# Reshaping a nanobody against an SRPBCC family protein

An arginine stands on one strand of our target, with a leucine two places before it and an aspartate two places after: positive charge, hydrocarbon and negative charge in one short stretch. The target is an SRPBCC family protein from unclassified Gemmatimonadota, and the binder is a nanobody.

Target sequence: MDGGEPGDPRLTARRRRATLPPPMRPVSHTVIHPVAAPIERVFAVLTDPARIAQWLPGCGGVESPVPLRKGVRFKARFGNRETEFEVVDFAPPTAFGLVERGERNGWKTLFRLDETAGSTAVTVRDVWAPRSVLAWLRGRLREKRQVESQLEAILANVRKLLAP

Starting nanobody: QVQLVESGGGLVQPGGSLRLSCAASGFTLSRYTMSWVRQAPGEGFEWVSSILSSGTTYDGDSAKGRFTTSRDDAKNTLYLQMSNLQPEDTGVYYCATRASIWFDDDLDSWGQGTQVTVSS

Predicted complex (target, then binder):
């Protein structure tokens, strides 16, 4: 029964002995709210550098030399601290995503917009892809309530900006 | 089960045309935003175009003036008409739906892709 020669058993045994690191899953949190405005209006508010300080919690101002599109970097002020963001997702009028630059495991903030009968369903999702098991555990355990509270604040601010 | 099947890719000379199709099953594609995305060898994904449930279309920078997105609701099929193709358009083209993971819905799905190669 045992052919033997093709397919070296030692090679097969060696592959079975290979150790794999634990999979590192991204940590993410998602919030969705309806906004009583057309999808293009909601997208314009989210992507206008002049309006970002009005919806991004803690942001005192934004400087961007150009209109936002994929790959554009811009600076935002938080108290005495300045943070640089990069646009990583940009598919008008349905998708807009940012990543915070200068952090080893920077968080991405992703917006998805869907039409709903003259209104817009706005989804905001924070994604963190930690590089170690310890960073993964601390991120998930330490920041869940803070992240969810921030996402709720973002959508509350957007709703207020677009309130009839 | 939700499925998306792309077809219509192939080898074409610069300046040529292709029509891509995406047959959907397991859901009504006109109720969702549908998108075309592409991936060149060794590159990340690039958004090509979207069609909203309303039928309104939006094009990425690479598609404007050259590509037209449409759908046939009776056939549950999405189309991408590509014209004036250039070598930079070479890649695998995917159609994608949008879905929310909080709905336990897998409509955020991608097809297997169809290869478009533009070379002389």
């Amino acid at each position: 029964m045992d052919g033997g020669e093709p397919g070296d058993p030692r090679l097969t045994a060696r592959r079975r002995r290979a150790t794999l690191p634990p999979p590192m899953r991204p940590v993410s949190h998602t919030v969705i709210h309806p906004v009583a405005a057309p999808i293009e209006r909601v997208f314009a508010v989210l992507t206008d550098p002049a309006r970002i300080a009005q919806w991004l919690p803690g942001c005192g101002g934004v400087e961007s030399p150009v209109p936002l599109r994929k790959g554009v970097r811009f600076k935002a002020r938080f108290g005495n601290r300045e943070t640089e963001f990069e646009v990583v997702d940009f598919a008008p009028p349905t998708a807009f995503g940012l990543v915070e630059r200068g952090e080893r495991n920077g968080w991405k903030t992703l917006f998805r917009l869907d039409e709903t009968a003259g209104s817009t369903a706005v989804t905001v999702r924070d994604v963190w892809a930690p590089r170690s098991v310890l960073a993964w555990l601390r991120g998930r355990l330490r920041e869940k309530r803070q992240v969810e509270s921030q996402l709720e604040a973002i959508l509350a601010n957007v709703r207020k900006l677009l309130a009839p | 089960q939700v499925q998306l099947v792309e077809s219509g890719g192939g080898l074409v000379q610069p300046g040529g045309s292709l029509r891509l199709s995406c047959a959907a099953s397991g859901f009504t594609l006109s109720r969702y935003t549908m998108s075309w995305v592409r991936q060149a060898p060794g590159e990340g994904f690039e958004w090509v175009s979207s069609i909203l449930s309303s039928g309104t279309t939006y094009d990425g920078d690479s598609a404007k003036g050259r590509f037209t997105t449409s759908r046939d609701d009776a056939k549950n099929t999405l189309y991408l008409q590509m014209s004036n193709l250039q070598p930079e358009d070479t890649g695998v083209y995917y159609c994608a739906t949008r879905a929310s993971i909080w709905f336990d819905d897998d409509l955020d799905s991608w097809g297997q892709g169809t290869q478009v190669t533009v070379s002389s």

All structures and binding outcomes here are computed, and none has been checked by experiment. Numbering runs sequentially along each chain, without an antibody scheme. Each design is compared with its parent, the best one so far.

## L52->K

Can lysine replace this CDR2 leucine? The design ranks lower. The leucine rests against target I39, P93 and E115, and with lysine no reliable pose emerges. Burying a charge beside nonpolar residues may cost more than the glutamate repays.

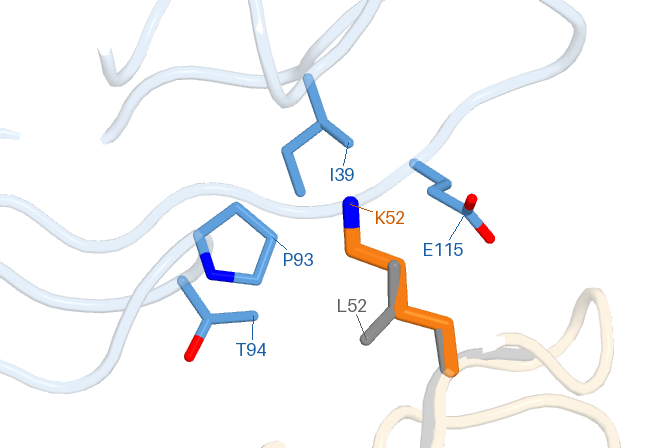
L52->K overlaid on the parent's pose near target I39, P93, T94 and E115, with the old side chain gray, the new one orange and target residues blue. Here and below, any dashes link polar atoms that lie close in one sampled model; a bond that most other predictions lack is treated as absent in the text.

## Y58->S

What happens when a CDR2 tyrosine shrinks to serine? It comes out behind in the prediction, with its placement uncertain. Tyrosine hydrogen-bonds to target E40 and covers P92 and P93. Serine keeps a hydroxyl but probably lacks the reach for either job.

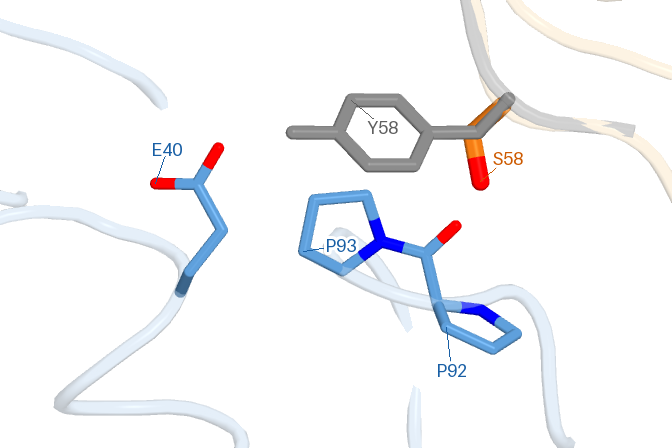
Y58->S overlaid on the parent's pose beside target E40, P92 and P93.

## Y32->F + S50->N + T97->P

How does a substitution in each CDR fare? This design ranks far higher and becomes the parent. In CDR2, S50 only grazes target T94, whereas asparagine's longer amide hydrogen-bonds to it and to the backbone of A91 and P92. In CDR1, F32 now brushes target E115, while CDR3 position 97 has no lasting contact before or after.

As the nanobody shifts, its T33 bonds to target E115 in place of S54, and its L52 trades target I39 for E40. The asparagine is a tempting explanation, but no substitution is tested alone.

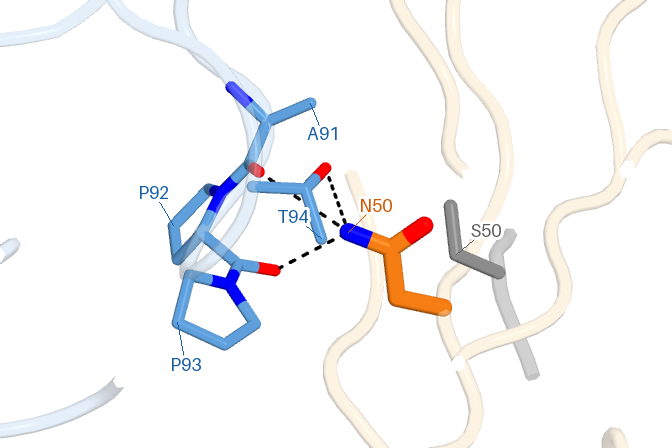
S50->N with target A91, P92, P93 and T94.

## I101->P

Does CDR3 accept another proline? The design comes out ahead in the prediction and is carried forward. Isoleucine skims target K70 and D89, while proline makes no steady contact. In the shifted pose, binder V2 meets target G7 and P9, and binder F27 also reaches P9. Packing is lost between binder R98 and target D114, and between binder W102 and target D89 and K108. Proline restricts the backbone, so it may help indirectly by shaping the loop.

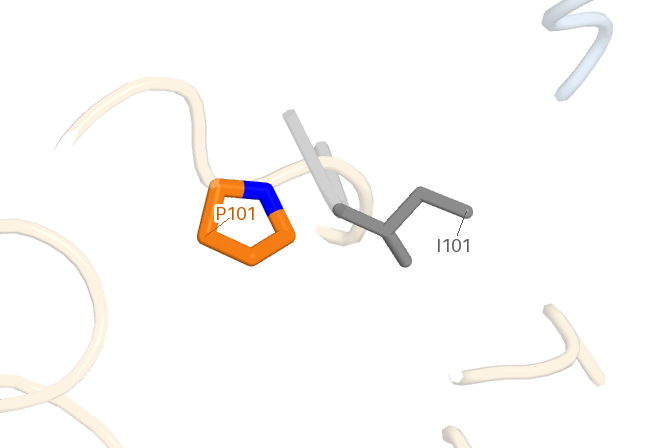
I101->P, with the old binder overlaid on the new pose.

## R98->G + D106->R

What if CDR3 loses an arginine at one position and gains one at another? The result ranks far lower and cannot be placed reliably. Binder R98 forms a salt bridge with target D114 and bonds to the backbone of R10, despite lying against the like charges of R10 and R112. Binder D106 pairs with target R112. Glycine removes one bridging side chain, and the new arginine probably turns the other attraction into repulsion.

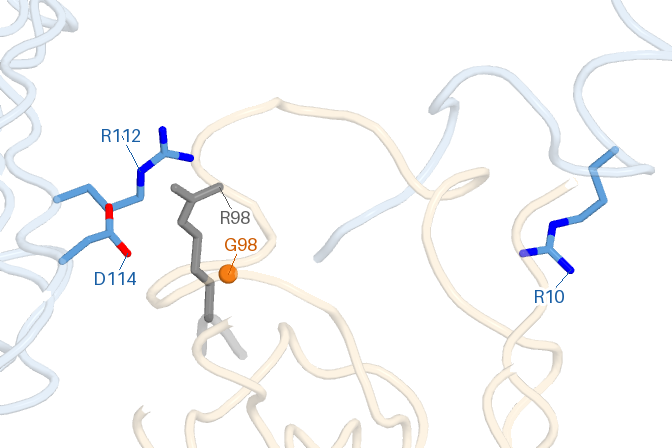
R98->G with target R10, R112 and D114.

## F27->L + T33->P + S100->D

Can CDR1 take leucine and proline while CDR3 takes an aspartate? The trio falls far behind in the prediction, without a settled pose. In the parent, F27 touches target P9, T33 bonds to target E115 through both backbone and side chain, and S100 bonds to target D89. Proline has neither a backbone NH nor a hydroxyl, and aspartate could repel D89, so there are several suspects.

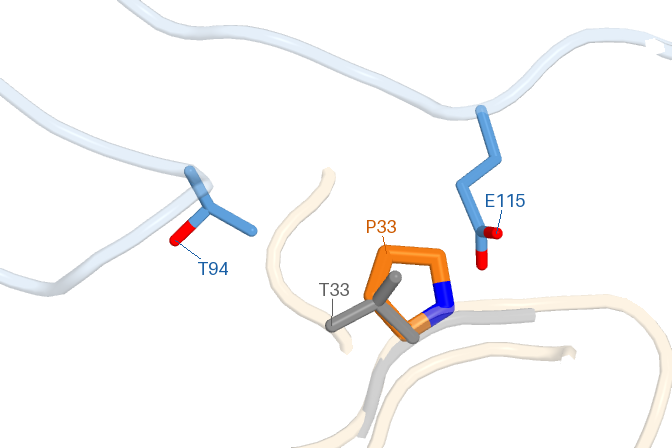
T33->P overlaid on the parent's pose near target T94 and E115.

## S100->V + S109->T

What comes of giving two CDR3 serines branched replacements? The design ranks about level, so the parent stays. Valine exchanges the hydrogen bond to target D89 for packing against D89 and A95. Threonine loses serine's faint touch on target P9, and the shifted binder's V2 and F27 leave that segment too. The new packing may offset these losses.

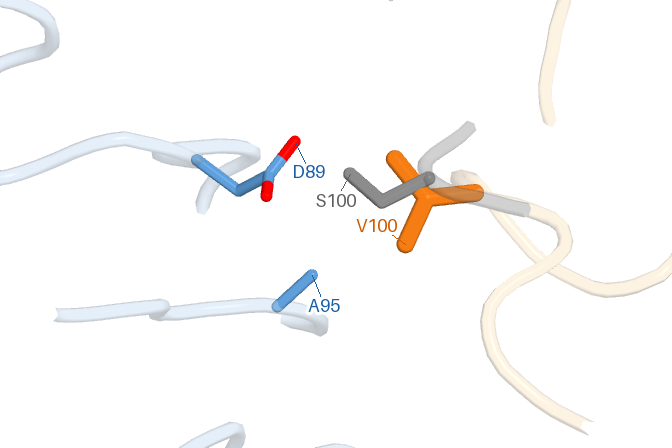
S100->V with target D89 and A95.

## L52->F

Would an aromatic ring suit this CDR2 position? Phenylalanine ranks far lower and yields no dependable pose. The parent's leucine fits among target E40, P93 and E115. Since lysine also loses here, the site seems to select for size and shape, with hydrophobicity alone insufficient.

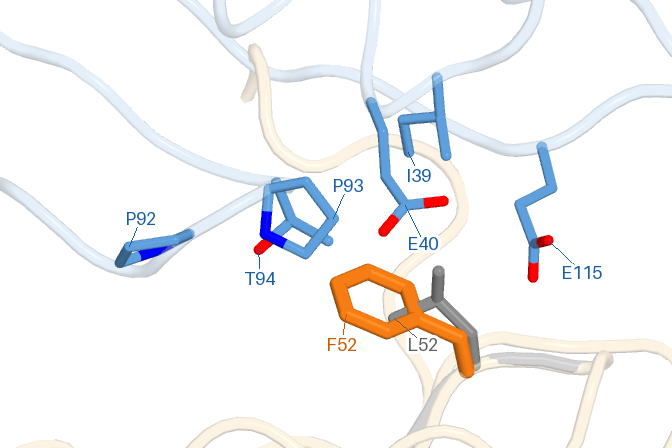
L52->F overlaid on the parent's pose among target I39, E40, P93 and E115.

## Y58->W + R98->S

How about a larger ring in CDR2 with a smaller residue in CDR3? The pair comes out far behind in the prediction, its position unresolved. Tryptophan lacks the hydroxyl that tyrosine offers target E40, and serine cannot reproduce arginine's salt bridge to target D114. Either loss could be responsible.

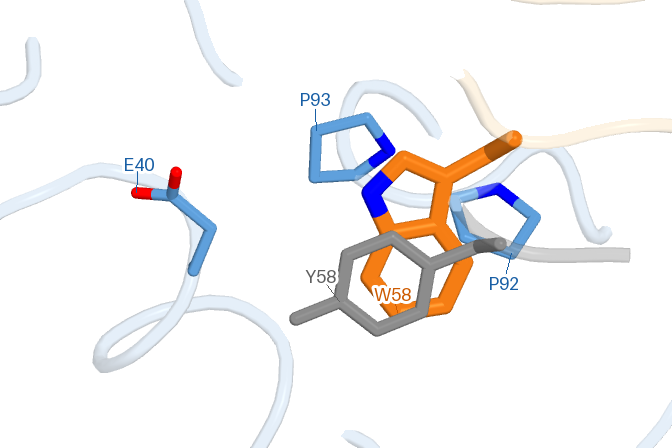
Y58->W with target E40, P92 and P93.

## W102->R

Can arginine stand in for the CDR3 tryptophan? It ranks far lower, and no convincing pose is found. The tryptophan lies across target L110, R112, T123 and R125. Arginine likely sacrifices that broad packing while bringing positive charge to a patch that is already positive.

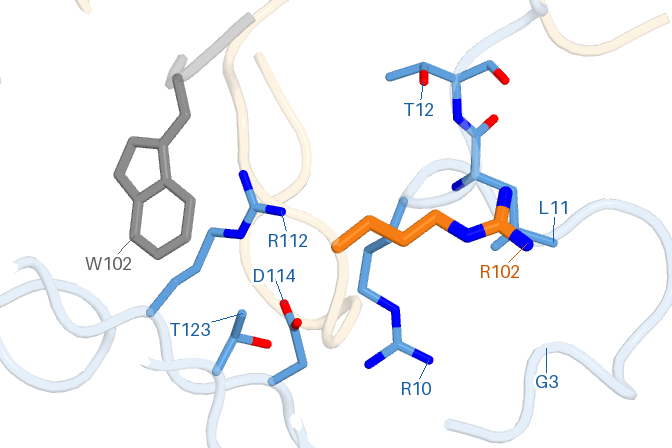
W102->R overlaid on the parent's pose near target R10, R112, D114 and T123.

## F32->W

Does a bigger ring in CDR1 make a difference? The prediction is roughly a tie, and the parent is kept. Phenylalanine by now lies along target D8, P9 and R10, and tryptophan adds E5. Meanwhile binder W102 gains target V88, D89 and K108 but leaves R112 and T123, and binder T33 leaves target T94. The exchanges appear to cancel.

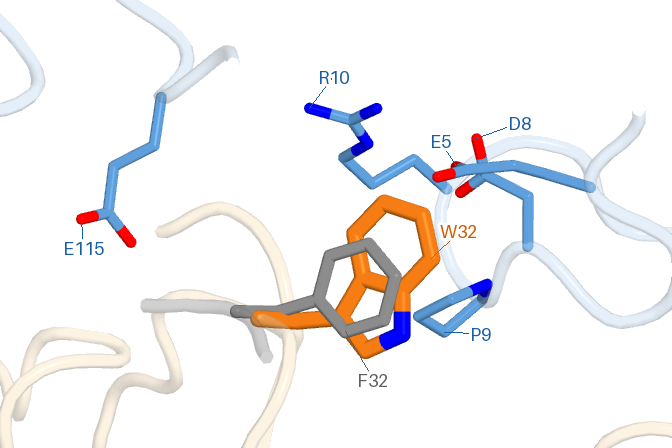
F32->W with target E5, D8, P9, R10 and E115.

## P97->T + F103->Y

What if CDR3 regains its original threonine and adds a hydroxyl to a ring? This design ranks far lower, with no trustworthy pose. The parent's P97 now sits against target P9, while its F103 has no steady partner. Losing proline's packing or stiffness is a plausible cause, though the tyrosine may contribute.

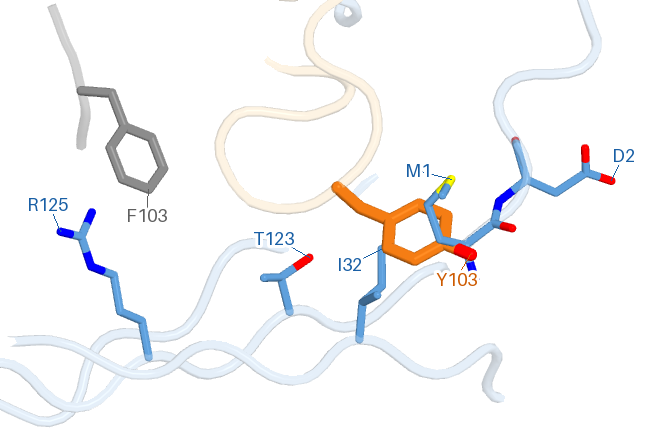
F103->Y overlaid on the parent's pose near target M1, D2, I32, T123 and R125.

## W102->Y + D108->G

How does CDR3 respond to a smaller aromatic and a glycine? The design comes out ahead in the prediction and takes over as parent. Tyrosine keeps tryptophan's contact with target L110, lies against V88, D89 and K108, and bonds through its backbone to target R125. The pose adjusts, and binder F103 settles onto target L110, F111 and R112.

Binder D108 only brushes target A13, and glycine has similarly light contacts along P9, R10 and T12 to R14. The two rings may share the surface better, or glycine may relax the loop; this design cannot separate the effects.

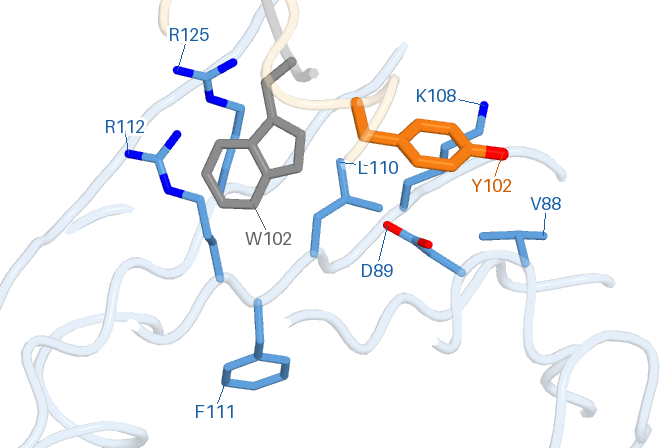
W102->Y with target V88, D89, K108, L110 and R125.

## T33->V + Y102->L + D105->S

What follows from making CDR1 and CDR3 less polar? The design lands far behind in the prediction. Valine touches target T94 and E115 but loses threonine's hydrogen bonds. Leucine retains target V88, D89 and L110 while giving up K108 and R125, and serine drops the salt bridge to target R125.

In the altered pose, binder D104 replaces D106 as the partner of target R112, and binder R98 gains packing but loses its bond to target R10. The new contacts apparently cannot repay the missing polar ones.

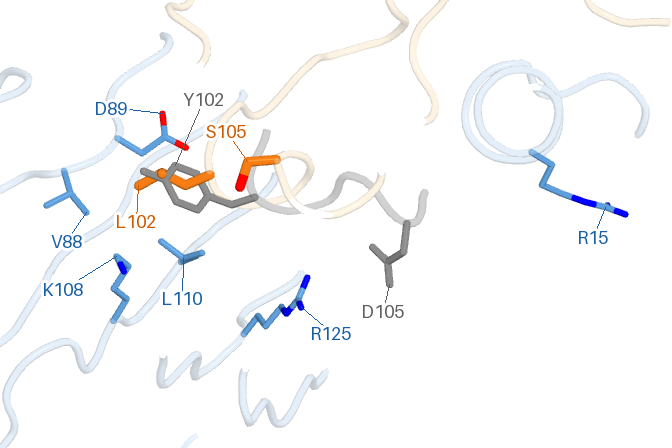
Y102->L + D105->S with target V88, D89, K108, L110 and R125.

## F27->G + R98->L + G108->P

Can a glycine in CDR1 work alongside leucine and proline in CDR3? Together they rank far lower and leave the pose undetermined. Glycine removes the ring lying on target G7 and P9, leucine cannot pair with target D114, and proline stiffens a flexible spot. Each design that replaces binder R98 loses heavily, though always with other substitutions aboard.

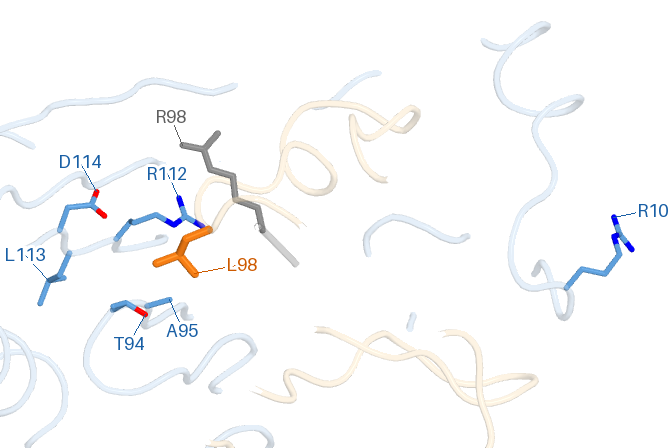
R98->L with target R10, T94, R112 and D114.

## L52->I + S53->K

What do a leucine isomer and a neighboring lysine do for CDR2? They come out behind in the prediction. Isoleucine preserves the contacts with target E40 and P93. Lysine keeps the backbone bond to target E115, but its side chain merely rests there, forming no salt bridge. Losing serine's hydroxyl bond may explain the drop, although isoleucine's branching could also matter.

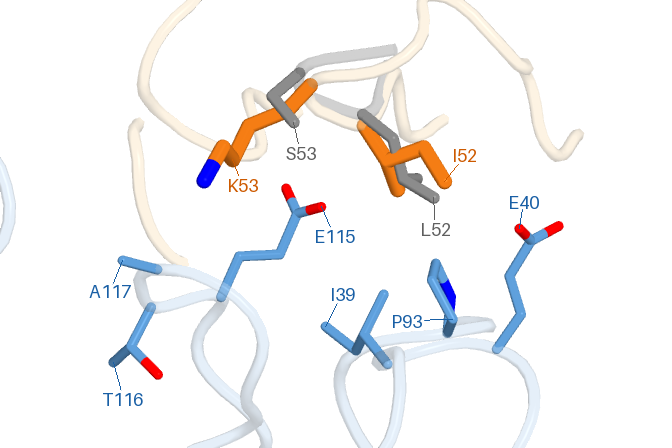
L52->I + S53->K with target I39, E40, P93 and E115.

## S53->Y + P97->Y + Y102->N

What if tyrosine arrives at two positions and leaves another? The design ranks far lower. In CDR2, Y53 leans on target E115 without serine's side-chain bond. In CDR3, Y97 loses proline's contacts with target P9 and R10, while N102 hydrogen-bonds to target D89 and the V88 backbone but leaves K108, L110 and R125. Binder F27 and F32 also slip off target P9, so lost packing probably outweighs the new bonds.

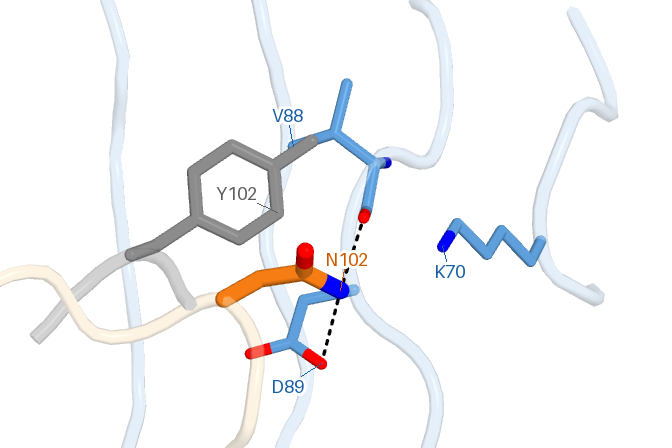
Y102->N near target K70, V88 and D89, with the old binder overlaid on the new pose.

## What this target wants

The best design carries Y32->F + S50->N + T97->P + I101->P + W102->Y + D108->G. It ranks far higher than the start, and its interface is predicted with confidence.

Final sequence: QVQLVESGGGLVQPGGSLRLSCAASGFTLSRFTMSWVRQAPGEGFEWVSNILSSGTTYDGDSAKGRFTTSRDDAKNTLYLQMSNLQPEDTGVYYCAPRASPYFDDDLGSWGQGTQVTVSS

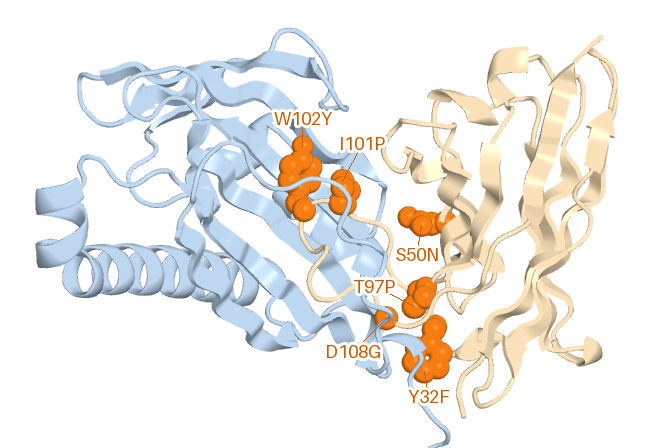
The final complex, with the target pale blue, the binder pale orange and side chains that differ from the start as orange spheres.

Around the target's P92 and P93 loop, the predictions favor a close fit from CDR2: an amide at 50 for target T94 and the nearby backbone, leucine at 52, and tyrosine at 58 for target E40. Small hydroxyl side chains at binder 33 and 53 suit target E115. Binder V2, F27, an aromatic at 32 and proline at 97 gather around target P9.

Across the target's strands, the predictions favor a CDR3 with proline at 101, aromatic rings at 102 and 103, and glycine at 108, together with matched charges: binder R98 with target D114, binder D105 with target R125, and binder D106 with target R112. They disfavor lysine or phenylalanine at binder 52, serine at 58, arginine at 102, and combinations that strip away those salt bridges or the hydrogen bonds to target E115.